# Substitutions in a minibinder against a CBS domain-containing protein

The starting design is a helical minibinder of 72 residues that lays its second and third helices against a largely helical surface of its target, a CBS domain-containing protein from Rhodospirillales. Every structure and outcome here is a prediction from a structural model, plausible but untested by experiment.

Target sequence, possibly one domain of the protein: MSIGEIIRTKGNEVLTSLPETSVVDIARMMTDRRVGLVVVVSQGGRILGVISERDIVRAVAINQDHIADLKVEDLYTRDVQTCLPTDDARDIMRVMHEGRFRHMPVVMHGNLKGLVSVGDILEYLKEQSELHSDSEVWEELNFL

Starting binder sequence: DIMERIESMMKRFEGNPRFRRMLNNIMLLYILFRDYIEEDFPDEEERRRKEEEYNAFFRSLLERLRRRAEAQ

On binder helix 2, L28, L29 and L32 cover a patch formed by target M93, H97, V118, L125 and F143. Toward one end of the interface, binder Y36, K50 and Y54 gather around target E123, while binder E39 lies against target R102. Toward the other, binder M22, L65 and R68 surround target W138, and binder N25 meets the target's C-terminal residues. Each trial makes one substitution in the template, meaning the best design so far.

Trial 1. The way I read the prediction, R68→A, near the end of helix 3, is a non-event for binding. The arginine rests against target W138, and alanine still touches that ring. The long side chain and its positive charge therefore seem dispensable here. The starting design remains the template.

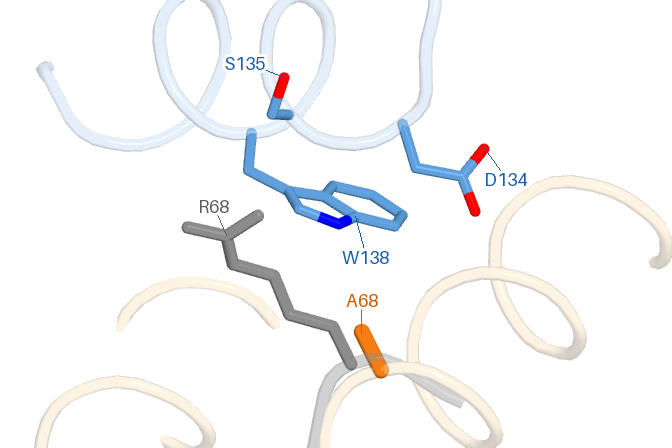
Binder R68→A with target D134, S135 and W138; in the close-ups, the old side chain is gray, the new one orange and the target's residues blue. Here and below, any dashes link polar atoms that lie close in one sampled model; the text counts only contacts that most of the models share.

Trial 2. The computed verdict on D35→H, in helix 2, is that it reduces affinity. Neither aspartate nor histidine keeps a steady contact with the target, so the contacts do not explain the loss. The template keeps D35.

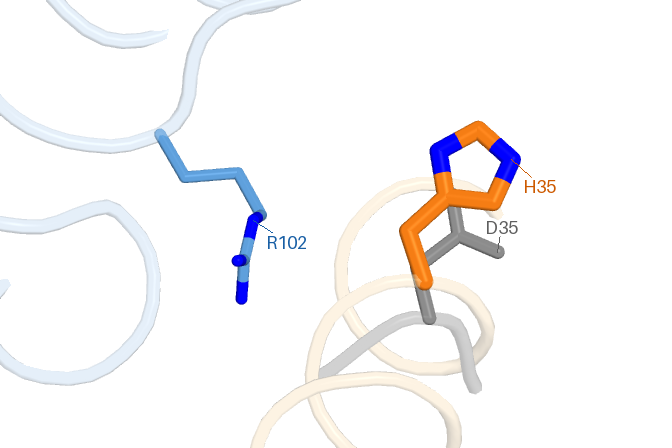
Binder D35→H, shown with target R102.

Trial 3. Applied to this binder, K50→Q in helix 3 is predicted to be detrimental to binding. The lysine forms a salt bridge with target E123, whereas the neutral glutamine finds no lasting partner. Binder Y54 also stops packing against E123 and binder N25 loses target F143, although binder F57 gains target L125. The missing charge pair is the likeliest cause, and K50 stays.

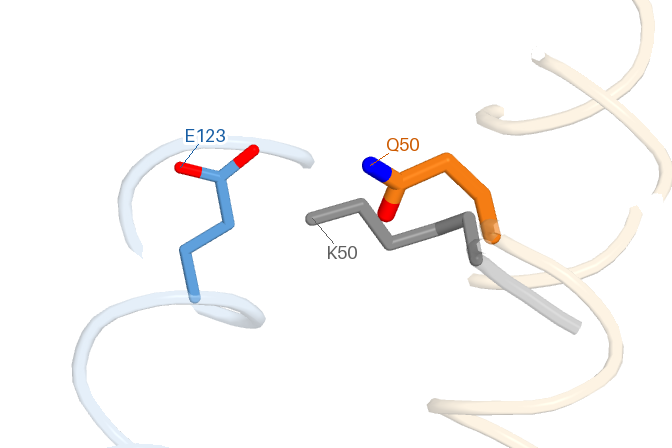
Binder K50→Q, shown with target E123.

Trial 4. Following L61→Y in helix 3, the modelled complex is less stable. Leucine sits against target L141; tyrosine keeps that contact and adds target V137. The contacts alone do not account for the decline, though the larger ring and its polar hydroxyl may fit this nonpolar spot poorly. Touching more of the target need not help, and the substitution is dropped.

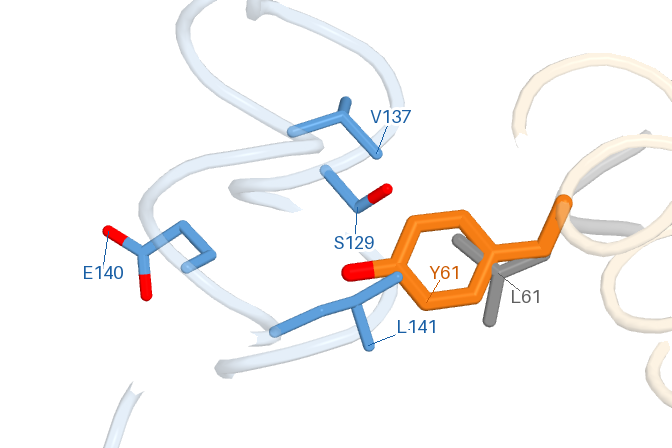
Binder L61→Y, shown with target S129, V137, E140 and L141.

Trial 5. Against the template, Y36→P in helix 2 is predicted to make a poorer binder. Tyrosine lies across target G119, L122 and E123 and hydrogen-bonds to E123, while proline touches only target R102. The surroundings rearrange too: the backbone of binder L32 bonds to R102, binder E39 loses R102, and binder Y54 no longer packs against E123. Proline lacks the amide hydrogen that a helix uses, so backbone strain may compound the lost contacts. Y36 stays.

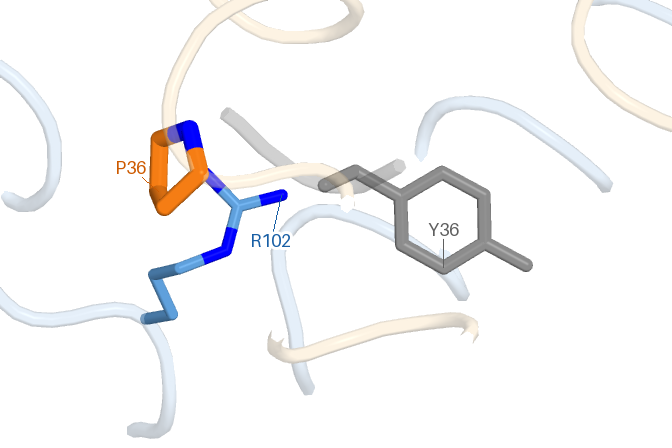
Binder Y36→P with target R102, the old binder laid onto the new pose.

Trial 6. As I see it, F57→D in helix 3 is a large predicted loss for binding. Phenylalanine leans on target K126, probably using the hydrocarbon stretch of the lysine. With aspartate, the binder cannot be placed reliably, so there are no new contacts to interpret. A nearby lysine might seem to invite an acid, but nonpolar surface appears to matter more here. The template is unchanged.

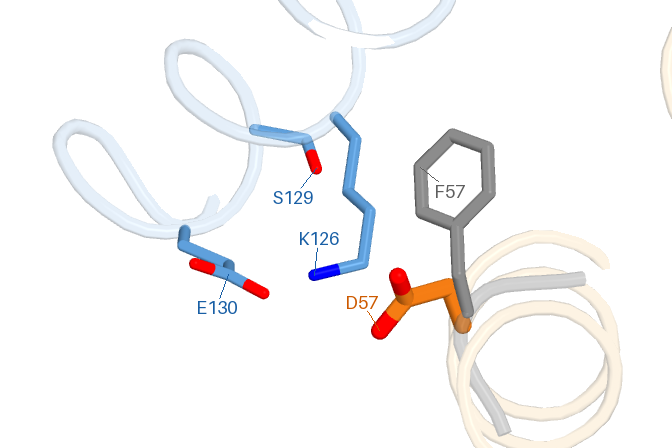
Binder F57→D, shown with target K126, S129 and E130.

Trial 7. F19→L, in helix 2, goes down as affinity-neutral in the prediction. Neither side chain is in sustained contact with the target, and exchanging one hydrophobic residue for another plausibly leaves the binding surface intact. The template keeps F19.

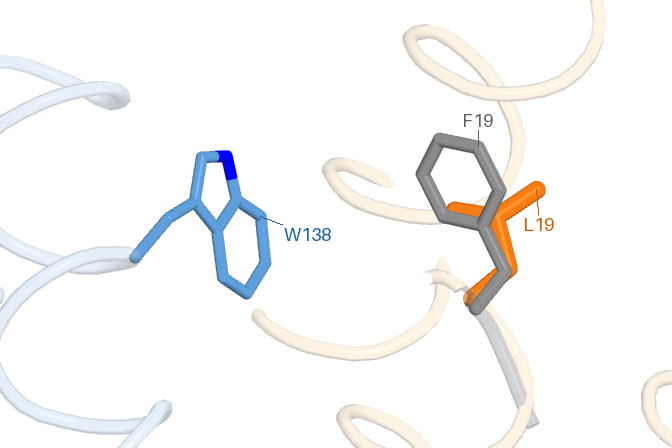
Binder F19→L, shown with target W138.

Trial 8. In this binder, R18→L in helix 2 is predicted to be neutral for binding. Arginine has no stable partner on the target, and leucine only grazes target N142. Binder N25 also loses its contact with target F143. These small shifts seem to count for little, and the substitution is not carried forward.

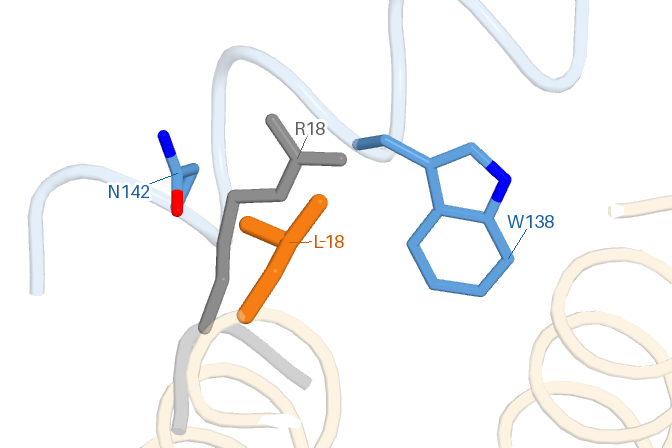
Binder R18→L, shown with target W138 and N142.

Trial 9. After R18→M, the complex is expected to be about as stable as before. Methionine is long and flexible like arginine but uncharged, and it too fails to settle against the target. The template stays as it is.

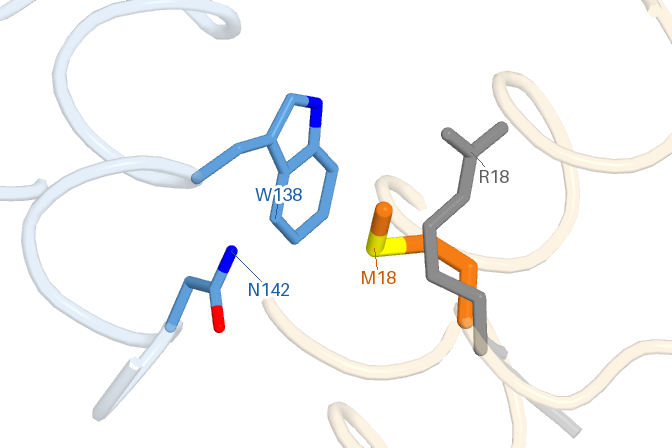
Binder R18→M, shown with target W138 and N142.

Trial 10. Compared with the template, F57→N is predicted to leave a weaker binder. Asparagine preserves the contact with target K126 and adds a hydrogen bond to target S129. A polar group must give up bonds to water to make such a bond, so the net return is probably too small to replace the ring's packing. F57 is retained.

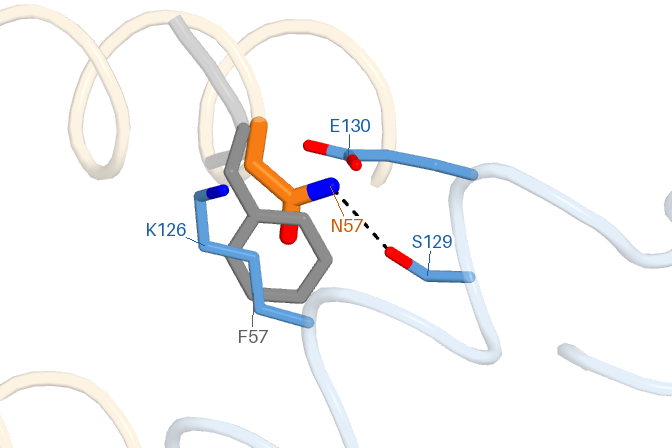
Binder F57→N, shown with target K126, S129 and E130.

Trial 11. My reading is that F57→Q is a large loss for predicted binding. The ring that meets target K126 is gone, and no dependable bound arrangement emerges. This fits a need for nonpolar surface at the position, although the contacts cannot say why glutamine fares worse than asparagine. The substitution is discarded.

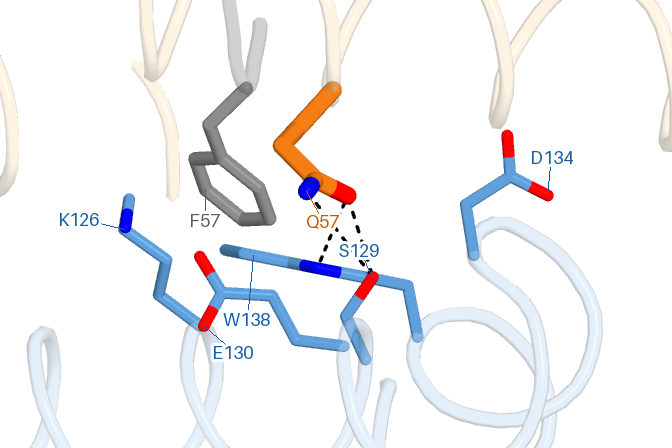
Binder F57→Q, shown with target K126, S129, E130, D134 and W138.

Trial 12. For Y36→N, the computed verdict is affinity-neutral. Asparagine gives up the tyrosine's contacts with target G119, L122 and E123, and instead touches and hydrogen-bonds to target R102. Binder D35 gains a backbone hydrogen bond with R102 and binder L29 reaches target L122, while binder Y54 loses its packing against E123. The new interactions may offset the old, without the strain expected of proline. The template keeps Y36.

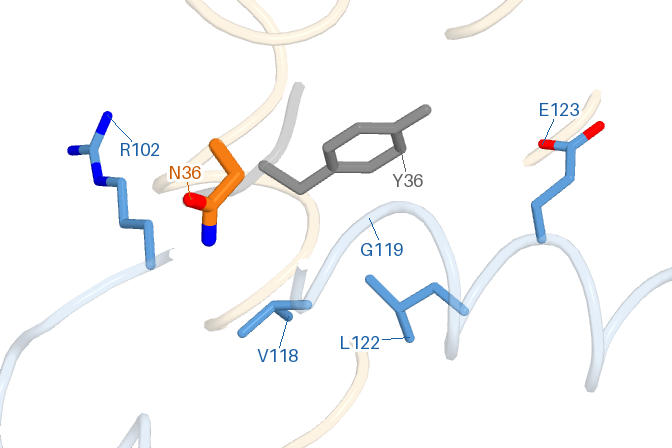
Binder Y36→N, shown with target R102, V118, G119, L122 and E123.

Trial 13. Applied to the template, R18→Q is predicted to make little difference to binding. Glutamine, like arginine, has no persistent contact with the target. Charged, polar and nonpolar side chains all fare similarly here, which suggests that binder position 18 contributes little to the interface. R18 stays.

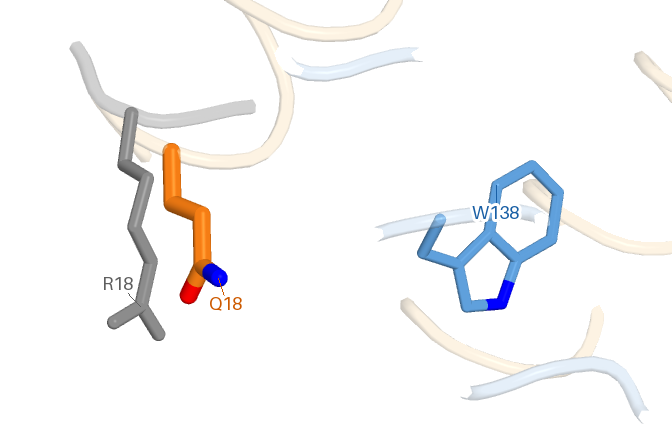
Binder R18→Q, shown with target W138.

Trial 14. Following F57→V, the complex is predicted to be less stable. Valine still touches target K126, but binder L61 loses target L141. Binder D35 gains a backbone hydrogen bond with target R102, and binder E39 a salt bridge with target R54, apparently without making up the difference. Hydrophobicity alone seems insufficient: valine has less reach than phenylalanine, and its branching suits a helix less well. The starting design is still the template.

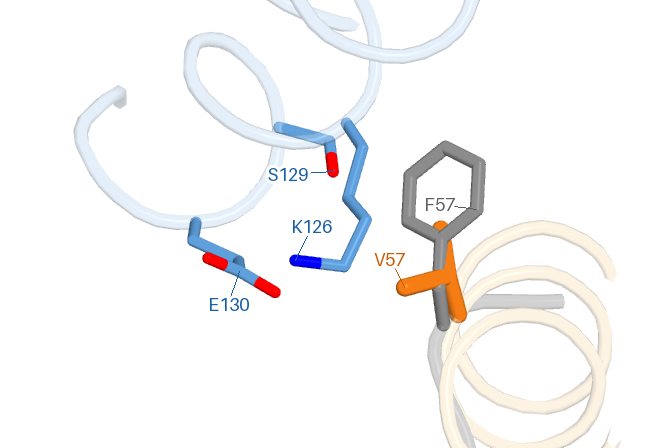
Binder F57→V, shown with target K126, S129 and E130.

Trial 15. Against the template, Y54→F in helix 3 is predicted to make a better binder. Removing the hydroxyl sacrifices hydrogen bonds to the backbone of target L122 and E123 and to the E123 side chain. The ring still lies against target E123 and K126 and now packs against L122 as well. Binder F57 gains target L125, and binder K50 adds packing against E123. The hydroxyl may cost more to bury than its bonds repay, or may keep the ring from seating well. This design becomes the template.

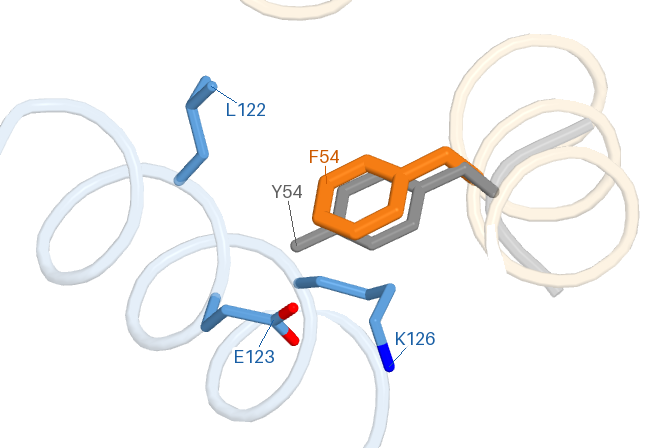
Binder Y54→F, shown with target L122, E123 and K126.

Trial 16. The way I see it, E39→G in helix 2 is a predicted loss for binding. In the current template, the glutamate both rests against target R102 and forms a salt bridge with it, whereas glycine hardly reaches it. Packing is also lost between binder Y36 and target E123, and between binder R64 and target D134. Binder E53 no longer sits close to the like charge of E123, but that relief seems outweighed by the lost salt bridge and perhaps a looser helix. E39 stays.

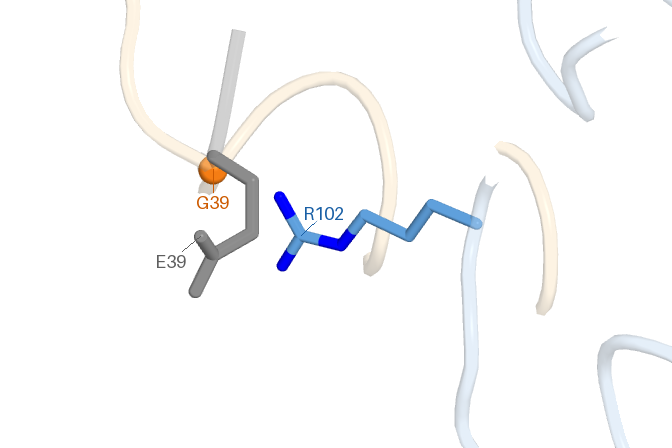
Binder E39→G, shown with target R102.

Trial 17. N25→F, in helix 2, goes down as affinity-enhancing in the prediction. In the template, asparagine touches only target F143. Phenylalanine trades this for target R90, R94, L141 and L144, plausibly filling a space lined by leucines and arginine side chains, both good neighbours for an aromatic ring. Binder M22, E53 and L61 gain contacts with target N142, K126 and W138, respectively, and E53 is no longer close to the negative charge of target E123. The new template carries both F25 and F54.

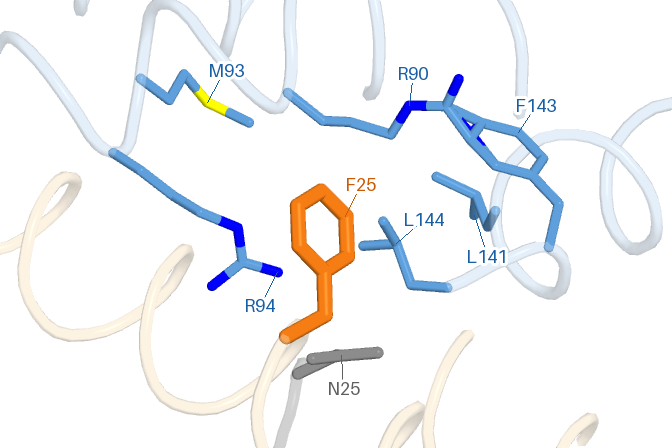
Binder N25→F, shown with target R90, M93, R94, L141, F143 and L144.

Trial 18. Applied to this template, Y36→F is predicted to be detrimental to binding. The ring stays on target G119 and L122 but loses both its packing and its hydrogen bond with target E123, and binder L61 loses target W138. Binder position 36 seems to benefit from a side-chain hydrogen bond: tyrosine makes one, as does asparagine on the earlier template, while proline and phenylalanine do not. The same hydroxyl removal thus has opposite effects at positions 36 and 54, and Y36 is kept.

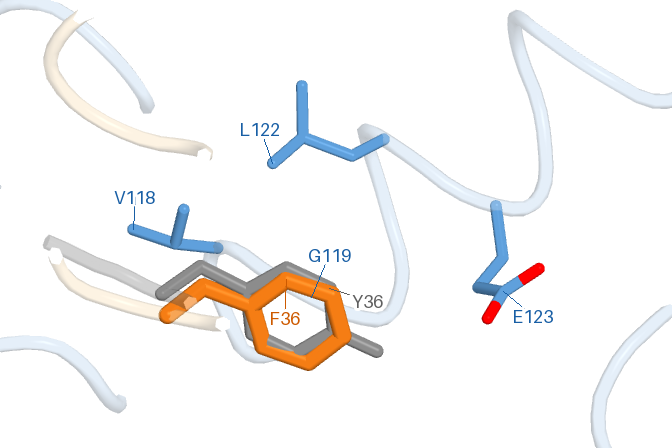
Binder Y36→F, shown with target V118, G119, L122 and E123.

The best design overall is that of trial 17, which combines Y54→F and N25→F. It is predicted to bind far better than the starting design, and its interface is modelled with confidence.

Final binder sequence: DIMERIESMMKRFEGNPRFRRMLNFIMLLYILFRDYIEEDFPDEEERRRKEEEFNAFFRSLLERLRRRAEAQ

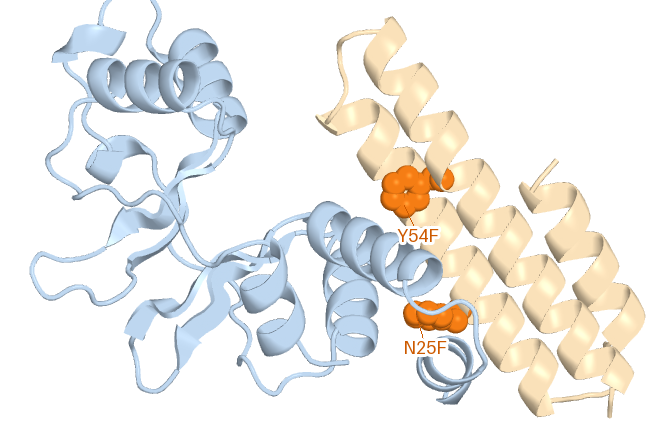
The whole final complex, with the target pale blue, the binder pale orange and the side chains from N25→F and Y54→F as orange spheres.

For this target, the predictions favor a broad nonpolar face supported by a few well-placed polar groups. On helix 2, that means a phenylalanine at binder position 25, between target R90, R94, L141 and L144. Binder L28, L29 and L32 continue this surface around target M93 and H97, though no trial tests them. On helix 3, the predictions favor phenylalanines at positions 54 and 57, against the target stretch from L122 to S129, and leucine over tyrosine at 61. The preferred polar groups are a lysine at binder position 50 for target E123, a glutamate at 39 for target R102, and a hydrogen-bonding side chain such as tyrosine at 36.

Binder positions 18, 19 and 68 tolerate the substitutions tried but gain nothing from them. The predictions argue against removing the salt bridges at 39 or 50, placing a small or polar residue at 57, keeping the hydroxyl at 54, using proline or phenylalanine at 36, and, for reasons the contacts do not reveal, putting histidine at 35.